# Reading a nanobody interface with peptidase Vpr, mutation by mutation

The target is peptidase Vpr from Bacillaceae, possibly a single domain of it: MSTIYIDPAINMKTDQMITIIIHFKTQPAHAAVAIAKSCGNPLSLEEAKQEVEASHLRFQNDIQKLLGDVGVAFKINHTYKTVFNGVSLSLPGNVITELIKSSEIAAIYANKEYKLDLPFVQF

The starting binder is a nanobody (VHH): QVQLVESGGGLVQPGGSLRLSCAASRSISNFIFFGWYRQAPGKERESVASHILSSTTFYADSVKGRFTISRDNAKNTVYLQMNSLKPEDTAVYYCTTQGPNSSDDSWGQGTQVTVSS

Structure prediction before any mutation:
């Protein structure tokens, strides 16, 4: 995947700290096992869990290089590894474009209440 | 901690439809992830459908075009609409969510879906 999704609701021009949800390219273990099975390339659950752990290490290395090494303040608030693979991250909005350079990021979402106001009855 | 309760499973003939519901014990409007997994006897649990925040939906290749995940935040409920059901869809179906805190991942107890003539 050469392109990442960035939620247009994110204010990427602010110098204020904002919180975003980052979705990693590496799938959570159960999803990865199912995908591998459907593609004919079996993957054990233990191997899939190891890939999840490795994805967080790659992300941490990316964020250190992109933000930490250049003195940008950030905080990883939460780490998600089981049913969703990613993190909750706080950083200045105007540096979020630097995250495009990470090899692990698939999507970036605003961390706020979403109304999926497509109730099933709207069909 | 959020509790999830699945319902809507049952016995259905091939080609039929079922709608699974997953009721959450509290507001899910700020939850990050909703998903449905299934596990057939003697097989690994597999992801069937998932939805992340406002925009990203995943379906397993075996169910694309037949299954639809959705949610109703007002009712704190996640749905899986299953159409054109096949015998290979027979499994226990589990609902799962991830809330904003790391410890807010949760699984339901599952609901049996059986597709047979």
């Amino acid at each position: 995947m050469s392109t990442i999704y960035i939620d247009p609701a994110i204010n990427m021009k602010t110098d204020q700290m904002i919180t975003i949800i980052i979705h990693f390219k590496t799938q959570p273990a159960h999803a990865a096992v199912a995908i591998a099975k459907s593609c004919g390339n079996p993957l054990s659950l233990e191997e899939a869990k190891q890939e999840v752990e490795a994805s967080h290490l790659r992300f941490q290395n990316d964020i250190q290089k992109l933000l930490g090494d250049v003195g940008v303040a950030f905080k990883i608030n939460h780490t998600y590894k089981t049913v969703f693979n990613g993190v909750s991250l706080s950083l200045p909005g105007n540096v979020i474009t630097e995250l495009i350079k990470s090899s692990e990021i698939a999507a970036i979402y605003a961390n706020k209440e979403y109304k999926l106001d497509l109730p099933f009855v709207q069909f | 901690q959020v509790q999830l309760v699945e319902s809507g499973g049952g016995l259905v003939q091939p080609g039929g439809s079922l709608r699974l519901s997953c009721a959450a014990s509290r507001s899910i409007s700020n939850f990050i992830f909703f998903g449905w997994y299934r596990q057939a006897p003697g097989k690994e649990r597999e992801s069937v459908a998932s939805h992340i925040l406002s925009s990203t939906t995943f379906y397993a290749d075996s169910v694309k075009g037949r299954f639809t995940i959705s949610r109703d935040n007002a009712k704190n409920t996640v749905y899986l609409q299953m159409n054109s059901l096949k015998p290979e869809d027979t499994a226990v179906y589990y609902c799962t969510t991830q809330g904003p805190n790391s410890s807010d991942d949760s699984w339901g107890q599952g609901t049996q879906v059986t597709v047979s003539s």

The site on the target combines hydrophobic and aromatic side chains (I21, Y80, V83, F84, Y109) with histidines (H23, H30, H78) and a polar loop (N111 to E113). The nanobody meets it with its binding loops, CDR1, CDR2 and CDR3, and with part of its framework. Numbering runs sequentially along each chain and follows no antibody scheme.

All the structures and binding outcomes here are computed, and none has been measured. Each design is built on the best design so far and compared with it.

## 1. I52->P and L53->F

Q: What happens when CDR2 takes both I52->P and L53->F?

A: Predicted affinity decreases sharply, and the starting design stays. Binder I52 originally rests against target H23, F84 and Y109, and binder L53 against target I21, Y109 and Y114. The mutant cannot be placed reliably, so its contacts are unknown. Proline may distort the loop, or phenylalanine may crowd it.

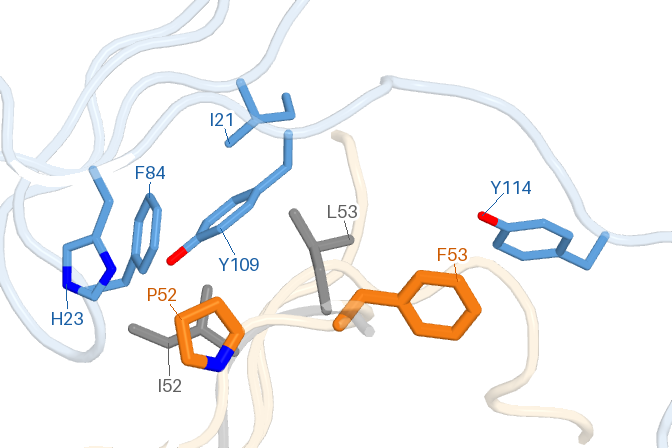
I52->P and L53->F with target I21, H23, F84, Y109 and Y114, showing old side chains in gray, new ones in orange and target residues in blue. Here and below, any dashes link polar atoms that lie close in one sampled model; the discussion ignores those that don't recur across predictions.

## 2. T56->I

Q: How does T56->I, also in CDR2, fare?

A: It is predicted to be very damaging and is dropped. Binder T56 hydrogen-bonds to target Y109, and isoleucine has no hydroxyl to do the same. That loss may contribute, although the mutant's binding position is too uncertain to confirm it.

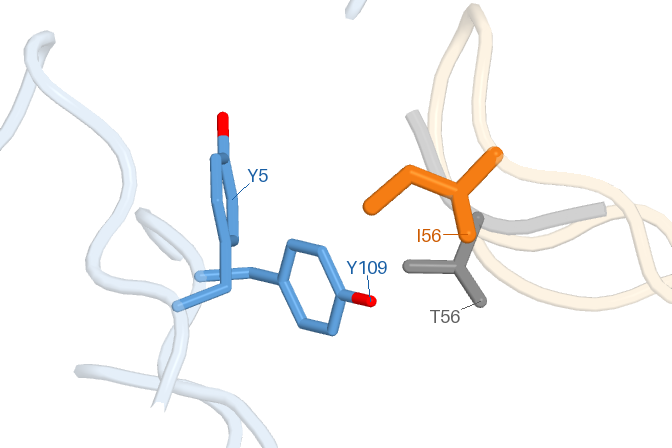
T56->I laid onto the earlier design's pose, with target Y5 and Y109.

## 3. F33->T and S102->D

Q: What comes of pairing F33->T in CDR1 with S102->D in CDR3?

A: This design is a poorer predicted binder, so the start remains the best design so far. Binder F33 lies against target V83 and F84, while binder S102 hydrogen-bonds to the backbone of target T79. Threonine probably covers the hydrophobic patch less well, but with paired mutations and no dependable structure, the cause stays open.

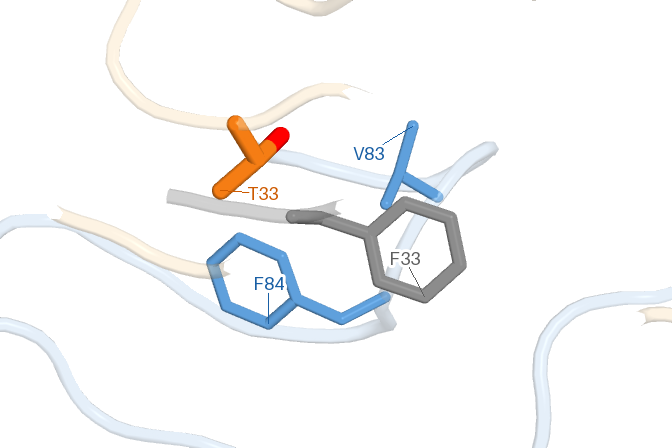
F33->T beside target V83 and F84.

## 4. G99->S

Q: What does G99->S do in CDR3?

A: Predicted affinity increases greatly, making this the best design so far. Glycine and serine both only graze target Y80, but the binder shifts. Binder Y37 reaches target V83, the backbone of binder N101 hydrogen-bonds to target H78, and binder S103 bonds to the backbone of target T79. Some contacts go, including the bond from binder T56 to target Y109. Serine is less flexible than glycine and may favor a loop shape that suits this target strand.

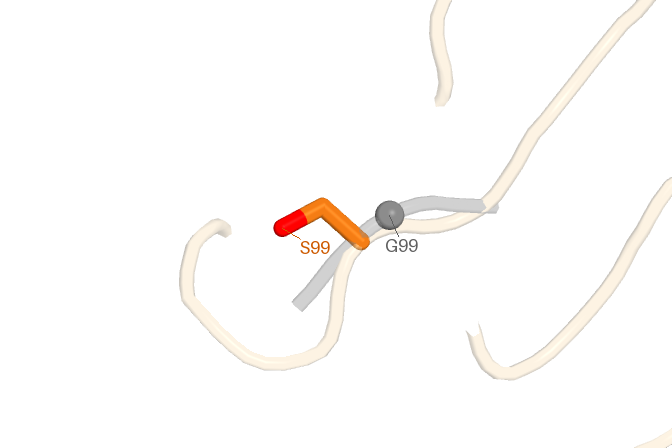
G99->S, with no target residue close enough to draw.

## 5. I52->T

Q: How does CDR2 respond to I52->T?

A: The mutation is predicted to be tolerated, with no clear gain, and is not carried forward. Isoleucine contacts target H23 and F84, whereas threonine keeps only F84. Both side chains branch near the backbone, which may let the smaller, more polar one stand in.

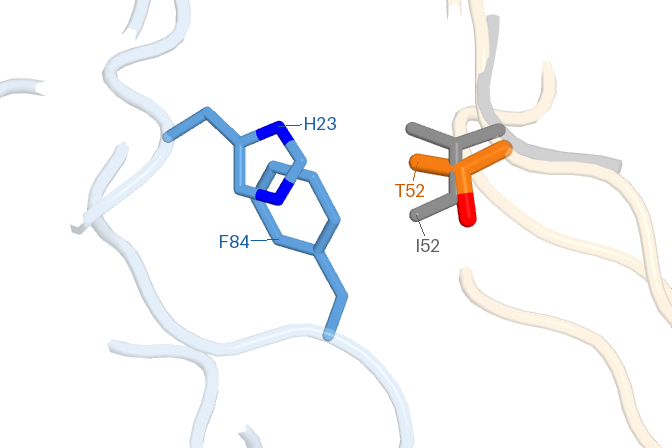
I52->T with target H23 and F84.

## 6. F33->Y and N101->D

Q: What follows from F33->Y in CDR1 plus N101->D in CDR3?

A: The result is expected to be a stronger binder, and both mutations are kept. Tyrosine preserves the ring contact with target V83, and aspartate preserves the backbone hydrogen bond to target H78. Elsewhere, binder S55 gains a hydrogen bond to target Y109. The benefit may be indirect, and neither mutation can claim it alone.

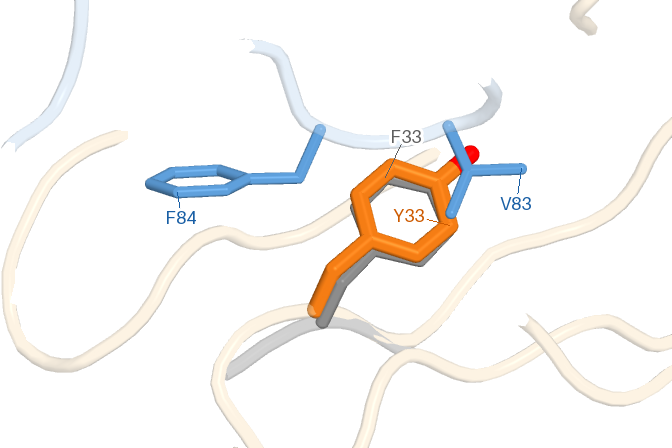
F33->Y next to target V83 and F84.

## 7. L53->G and S54->E

Q: Where do L53->G and S54->E take CDR2?

A: By the model, this design is far less likely to bind, and it is set aside. Binder L53 had leaned on target Y109 and Y114, and binder S54 on target Y114. In the shifted complex, glycine only skims target I21, A110 and N111, and glutamate hardly reaches target A110 and K112. Binder S55 also loses target Y109. Removing leucine plausibly takes away a support for the loop, though glutamate may share the blame.

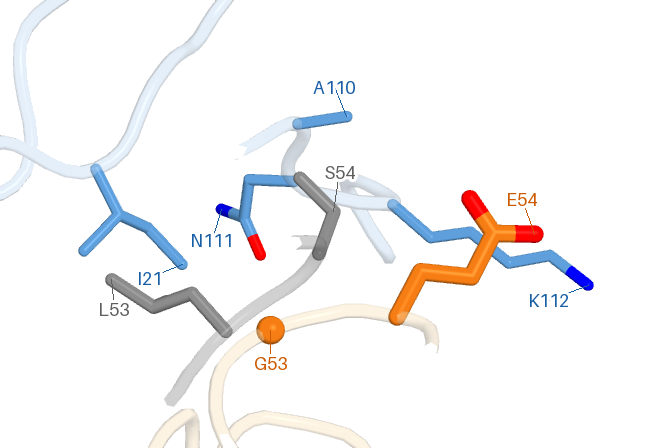
L53->G and S54->E with target I21, A110, N111 and K112, the old binder laid onto the new pose.

## 8. P100->G

Q: What is the effect of P100->G in CDR3?

A: Predicted affinity decreases, so proline stays. The hydrogen bond to target Y80 survives, since it comes from the binder's backbone. Binder Q98 gains target F84, but binder S55 loses target Y109 and binder D105 loses target V83. Proline's ring restricts the backbone, and glycine may leave the loop too loose.

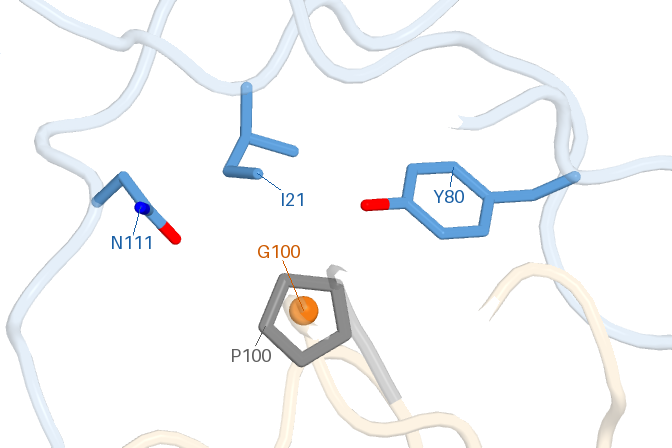
P100->G with target I21, Y80 and N111.

## 9. N30->S and S103->E

Q: How do N30->S in CDR1 and S103->E in CDR3 perform together?

A: They are expected to give a weaker binder, and neither is kept. Binder position 30 still touches target E113. Glutamate retains serine's bond to the backbone of target T79 and adds contact with target H78 and T79, but binder D101 loses its backbone bond to target H78. The long side chain may displace its neighbor, although its effect cannot be separated from that of N30->S.

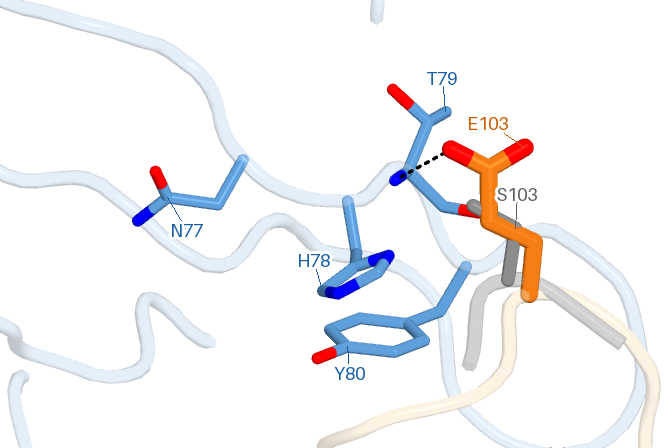
S103->E alongside target N77, H78, T79 and Y80.

## 10. F31->L and S103->D

Q: And what about F31->L in CDR1 with S103->D in CDR3?

A: The pair is predicted to be advantageous and joins the best design so far. Binder position 31 has no consistent target contact before or after. Aspartate keeps the bond to the backbone of target T79, and also nestles against target H78 and hydrogen-bonds to it. A short carboxylate is a natural partner for histidine, making this a plausible explanation, but F31->L may contribute too.

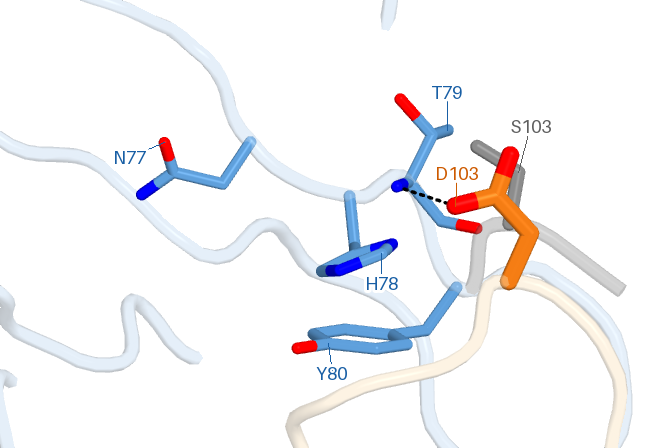
S103->D with the target stretch from N77 to Y80.

## 11. Y33->W

Q: What does a larger ring, Y33->W, do in CDR1?

A: It makes a much poorer predicted binder, so tyrosine remains. Tryptophan keeps the contact with target V83 and adds target F84, but the binder moves, separating its I52 from target H23 and its D105 from target V83. The extra bulk appears to win local contact at the expense of the overall fit.

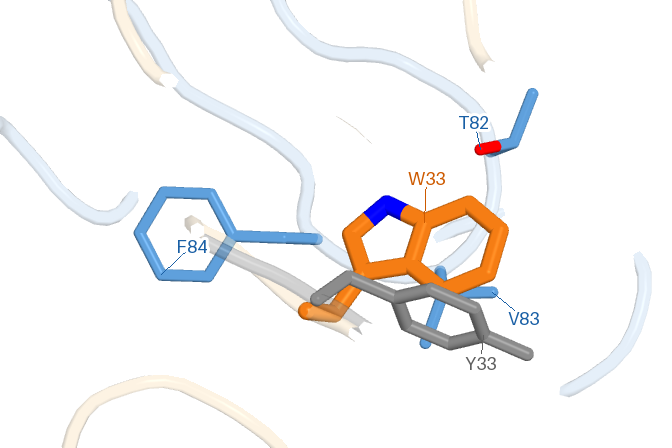
Y33->W with target T82, V83 and F84, the old binder laid onto the new pose.

## 12. N30->D and L53->V

Q: What results from N30->D in CDR1 and L53->V in CDR2?

A: Predicted affinity decreases steeply, and both are discarded. Binder N30 had brushed target K112, E113 and Y114, while aspartate makes no lasting contact. Valine trades leucine's close contact with target Y109 for glancing ones with target I21, Y109 and A110. The binder shifts, and its P100 loses the bond to target Y80. Valine may be too short, and aspartate may be repelled by target E113.

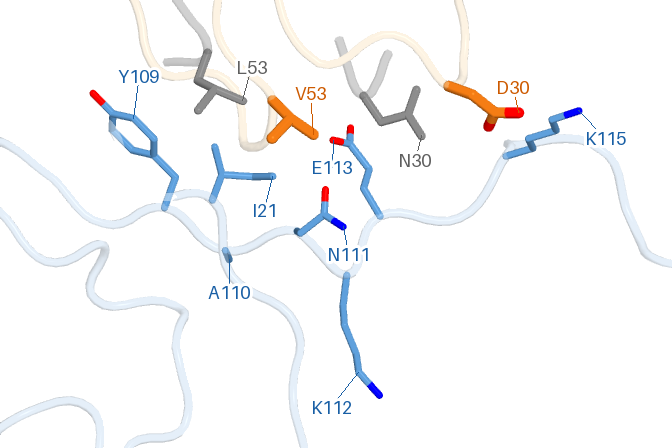
L53->V and N30->D with target residues including I21, Y109, K112 and E113.

## 13. R26->G and D101->N

Q: How does R26->G in CDR1 combine with the CDR3 reversal D101->N?

A: Predicted affinity is essentially unchanged, and neither is adopted. Binder position 26 has no regular target contact in either form. Position 101 bonds to target H78 through its backbone, which asparagine supplies just as aspartate does.

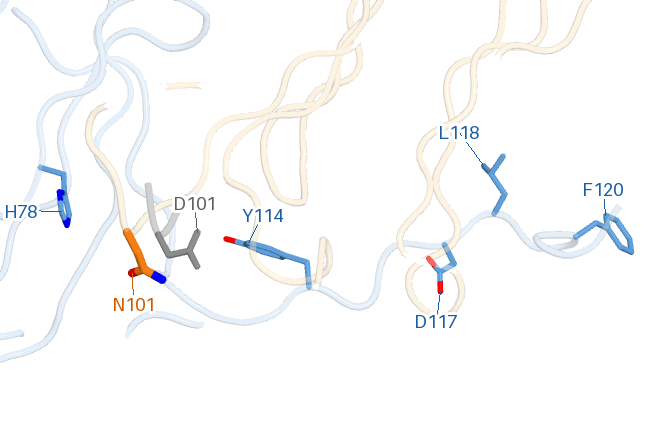
D101->N with target H78, Y114, D117, L118 and F120.

## 14. D101->F and D105->G

Q: What if CDR3 exchanges its acidic side chains through D101->F and D105->G?

A: The design is less likely to bind, by the model, so the aspartates stay. Phenylalanine loses the backbone bond to target H78 and only grazes that residue. Binder D105 had sat against target T82 and V83, whereas glycine scarcely meets T82. Either loss could account for the decline.

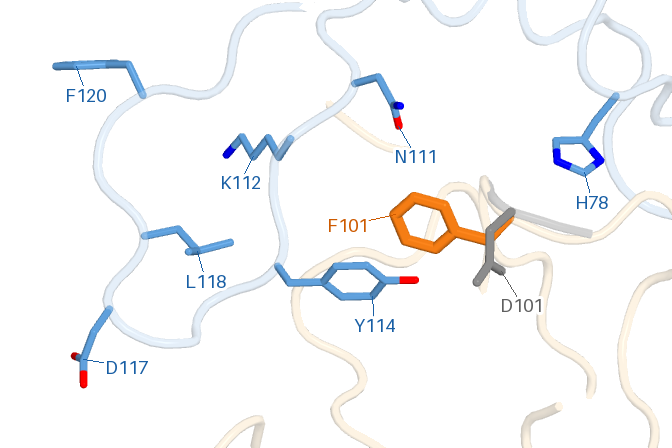
D101->F with target residues including H78, N111, K112 and Y114.

## 15. R26->G

Q: What does R26->G do to CDR1 on its own?

A: Alone, it is predicted to be highly damaging and is rejected. Neither residue holds a target contact, yet the complex rearranges. Binder N30 gains target H78 and Y80, while binder Y37 leaves target H30 and V83 and binder L53 leaves target Y109. The contacts do not explain why the same mutation is tolerated alongside D101->N.

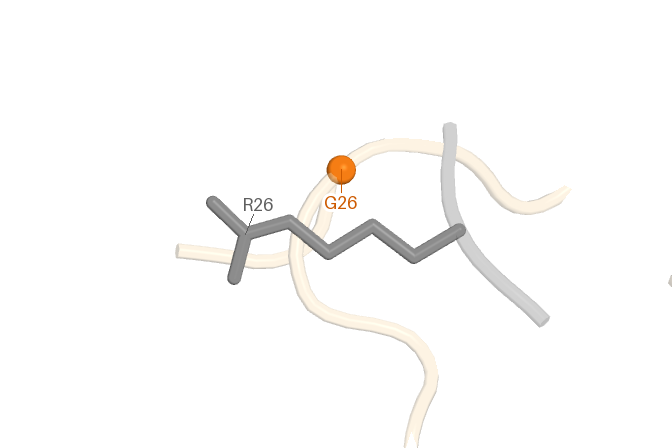
R26->G with the old binder laid onto the new pose and no target residue near enough to draw.

## 16. L53->G

Q: How does L53->G fare without a second CDR2 mutation?

A: It is expected to give a much weaker binder and is not kept. Leucine's contact with target Y109 gives way to faint ones with target A110, N111 and Y114. The binder repositions and forms new hydrogen bonds through its S54 and T56, but its Y37 loses target H30 and V83, and its I52 loses target H23. This suggests that the side chain at 53 helps seat the whole nanobody.

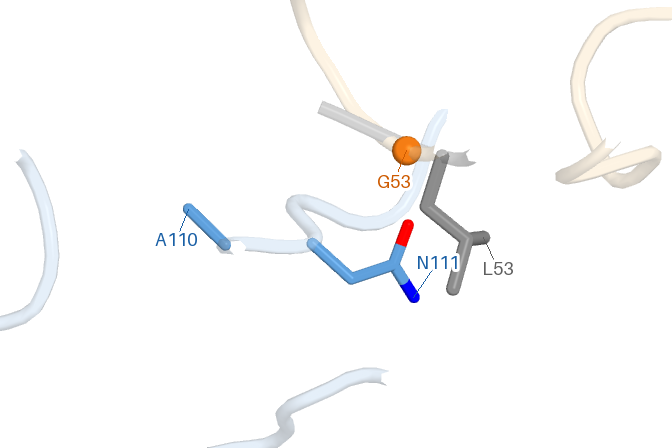
L53->G with target A110 and N111, the old binder laid onto the new pose.

## 17. S29->H

Q: What is the outcome of S29->H in CDR1?

A: It is predicted to be tolerated, with about the same affinity, and serine stays. By this stage binder S29 has no persistent target contact, and histidine only brushes target E113 and Y114. The binder shifts, but such light contact seems to add little.

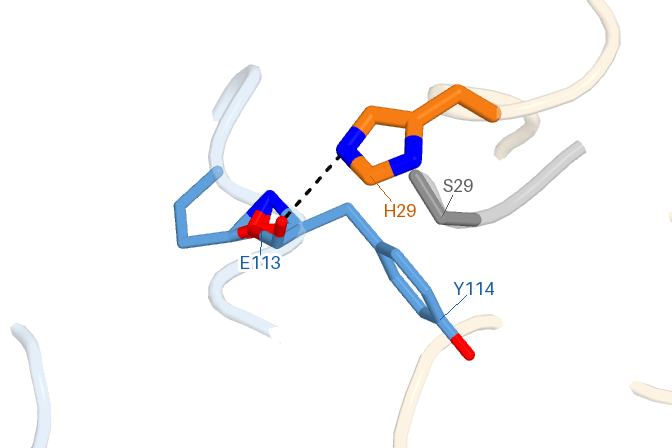
S29->H near target E113 and Y114.

## 18. L53->R

Q: What happens when L53->R puts a positive charge in CDR2?

A: Predicted affinity increases, and arginine is kept. Like leucine, it lies against target Y109, but it also reaches target E113 and hydrogen-bonds to the backbone of target A110 and N111. Binder N30 and L31 gain hydrogen bonds to target E113, as does binder S54 to target Y5. Arginine's hydrocarbon stem probably does leucine's job while its polar tip engages the target backbone.

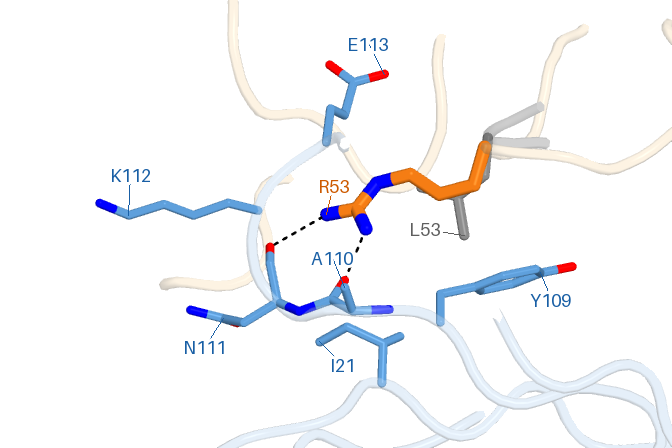
L53->R with target I21, Y109, A110, N111, K112 and E113.

## What this target wants from a binder

The best design overall has this sequence: QVQLVESGGGLVQPGGSLRLSCAASRSISNLIYFGWYRQAPGKERESVASHIRSSTTFYADSVKGRFTISRDNAKNTVYLQMNSLKPEDTAVYYCTTQSPDSDDDSWGQGTQVTVSS

It carries F31->L, F33->Y, L53->R, G99->S, N101->D and S103->D. It is a far better predicted binder than the start, and its interface is modelled with confidence.

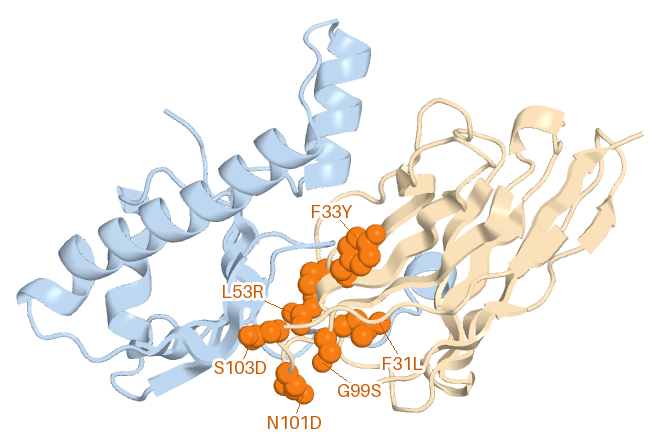
The whole final complex, with the target in pale blue, the binder in pale orange and the side chains that differ from the start as orange spheres.

The predictions favor a hydrophobic center of well-matched size. Binder I32 and I52 cover target F84 and its neighbors, binder Y33 and W107 cover target V83, and binder Y37 meets target H30. Position 52 tolerates threonine, while position 33 does much better with tyrosine than with tryptophan.

Around that center, they favor polar partners. Binder position 53 does best with arginine, which spans target Y109 and the backbone beyond it, and binder R71 forms a salt bridge with target E113 nearby. In CDR3, S99 and P100 probably shape the loop, allowing the backbone of binder P100 and D101, along with binder D103 and D105, to hydrogen-bond along the target from H78 to T82.

The predictions disfavor glycine at binder positions 53 and 100, R26->G alone, and T56->I in the starting design. Proline at 52, phenylalanine or valine at 53, threonine at 33, glutamate at 103 and the D101->F, D105->G pair also fare poorly, though each is tested only in combination. Several of the poorest predicted binders gain contacts as they shift, so a new contact is most promising when the rest of the interface survives with it.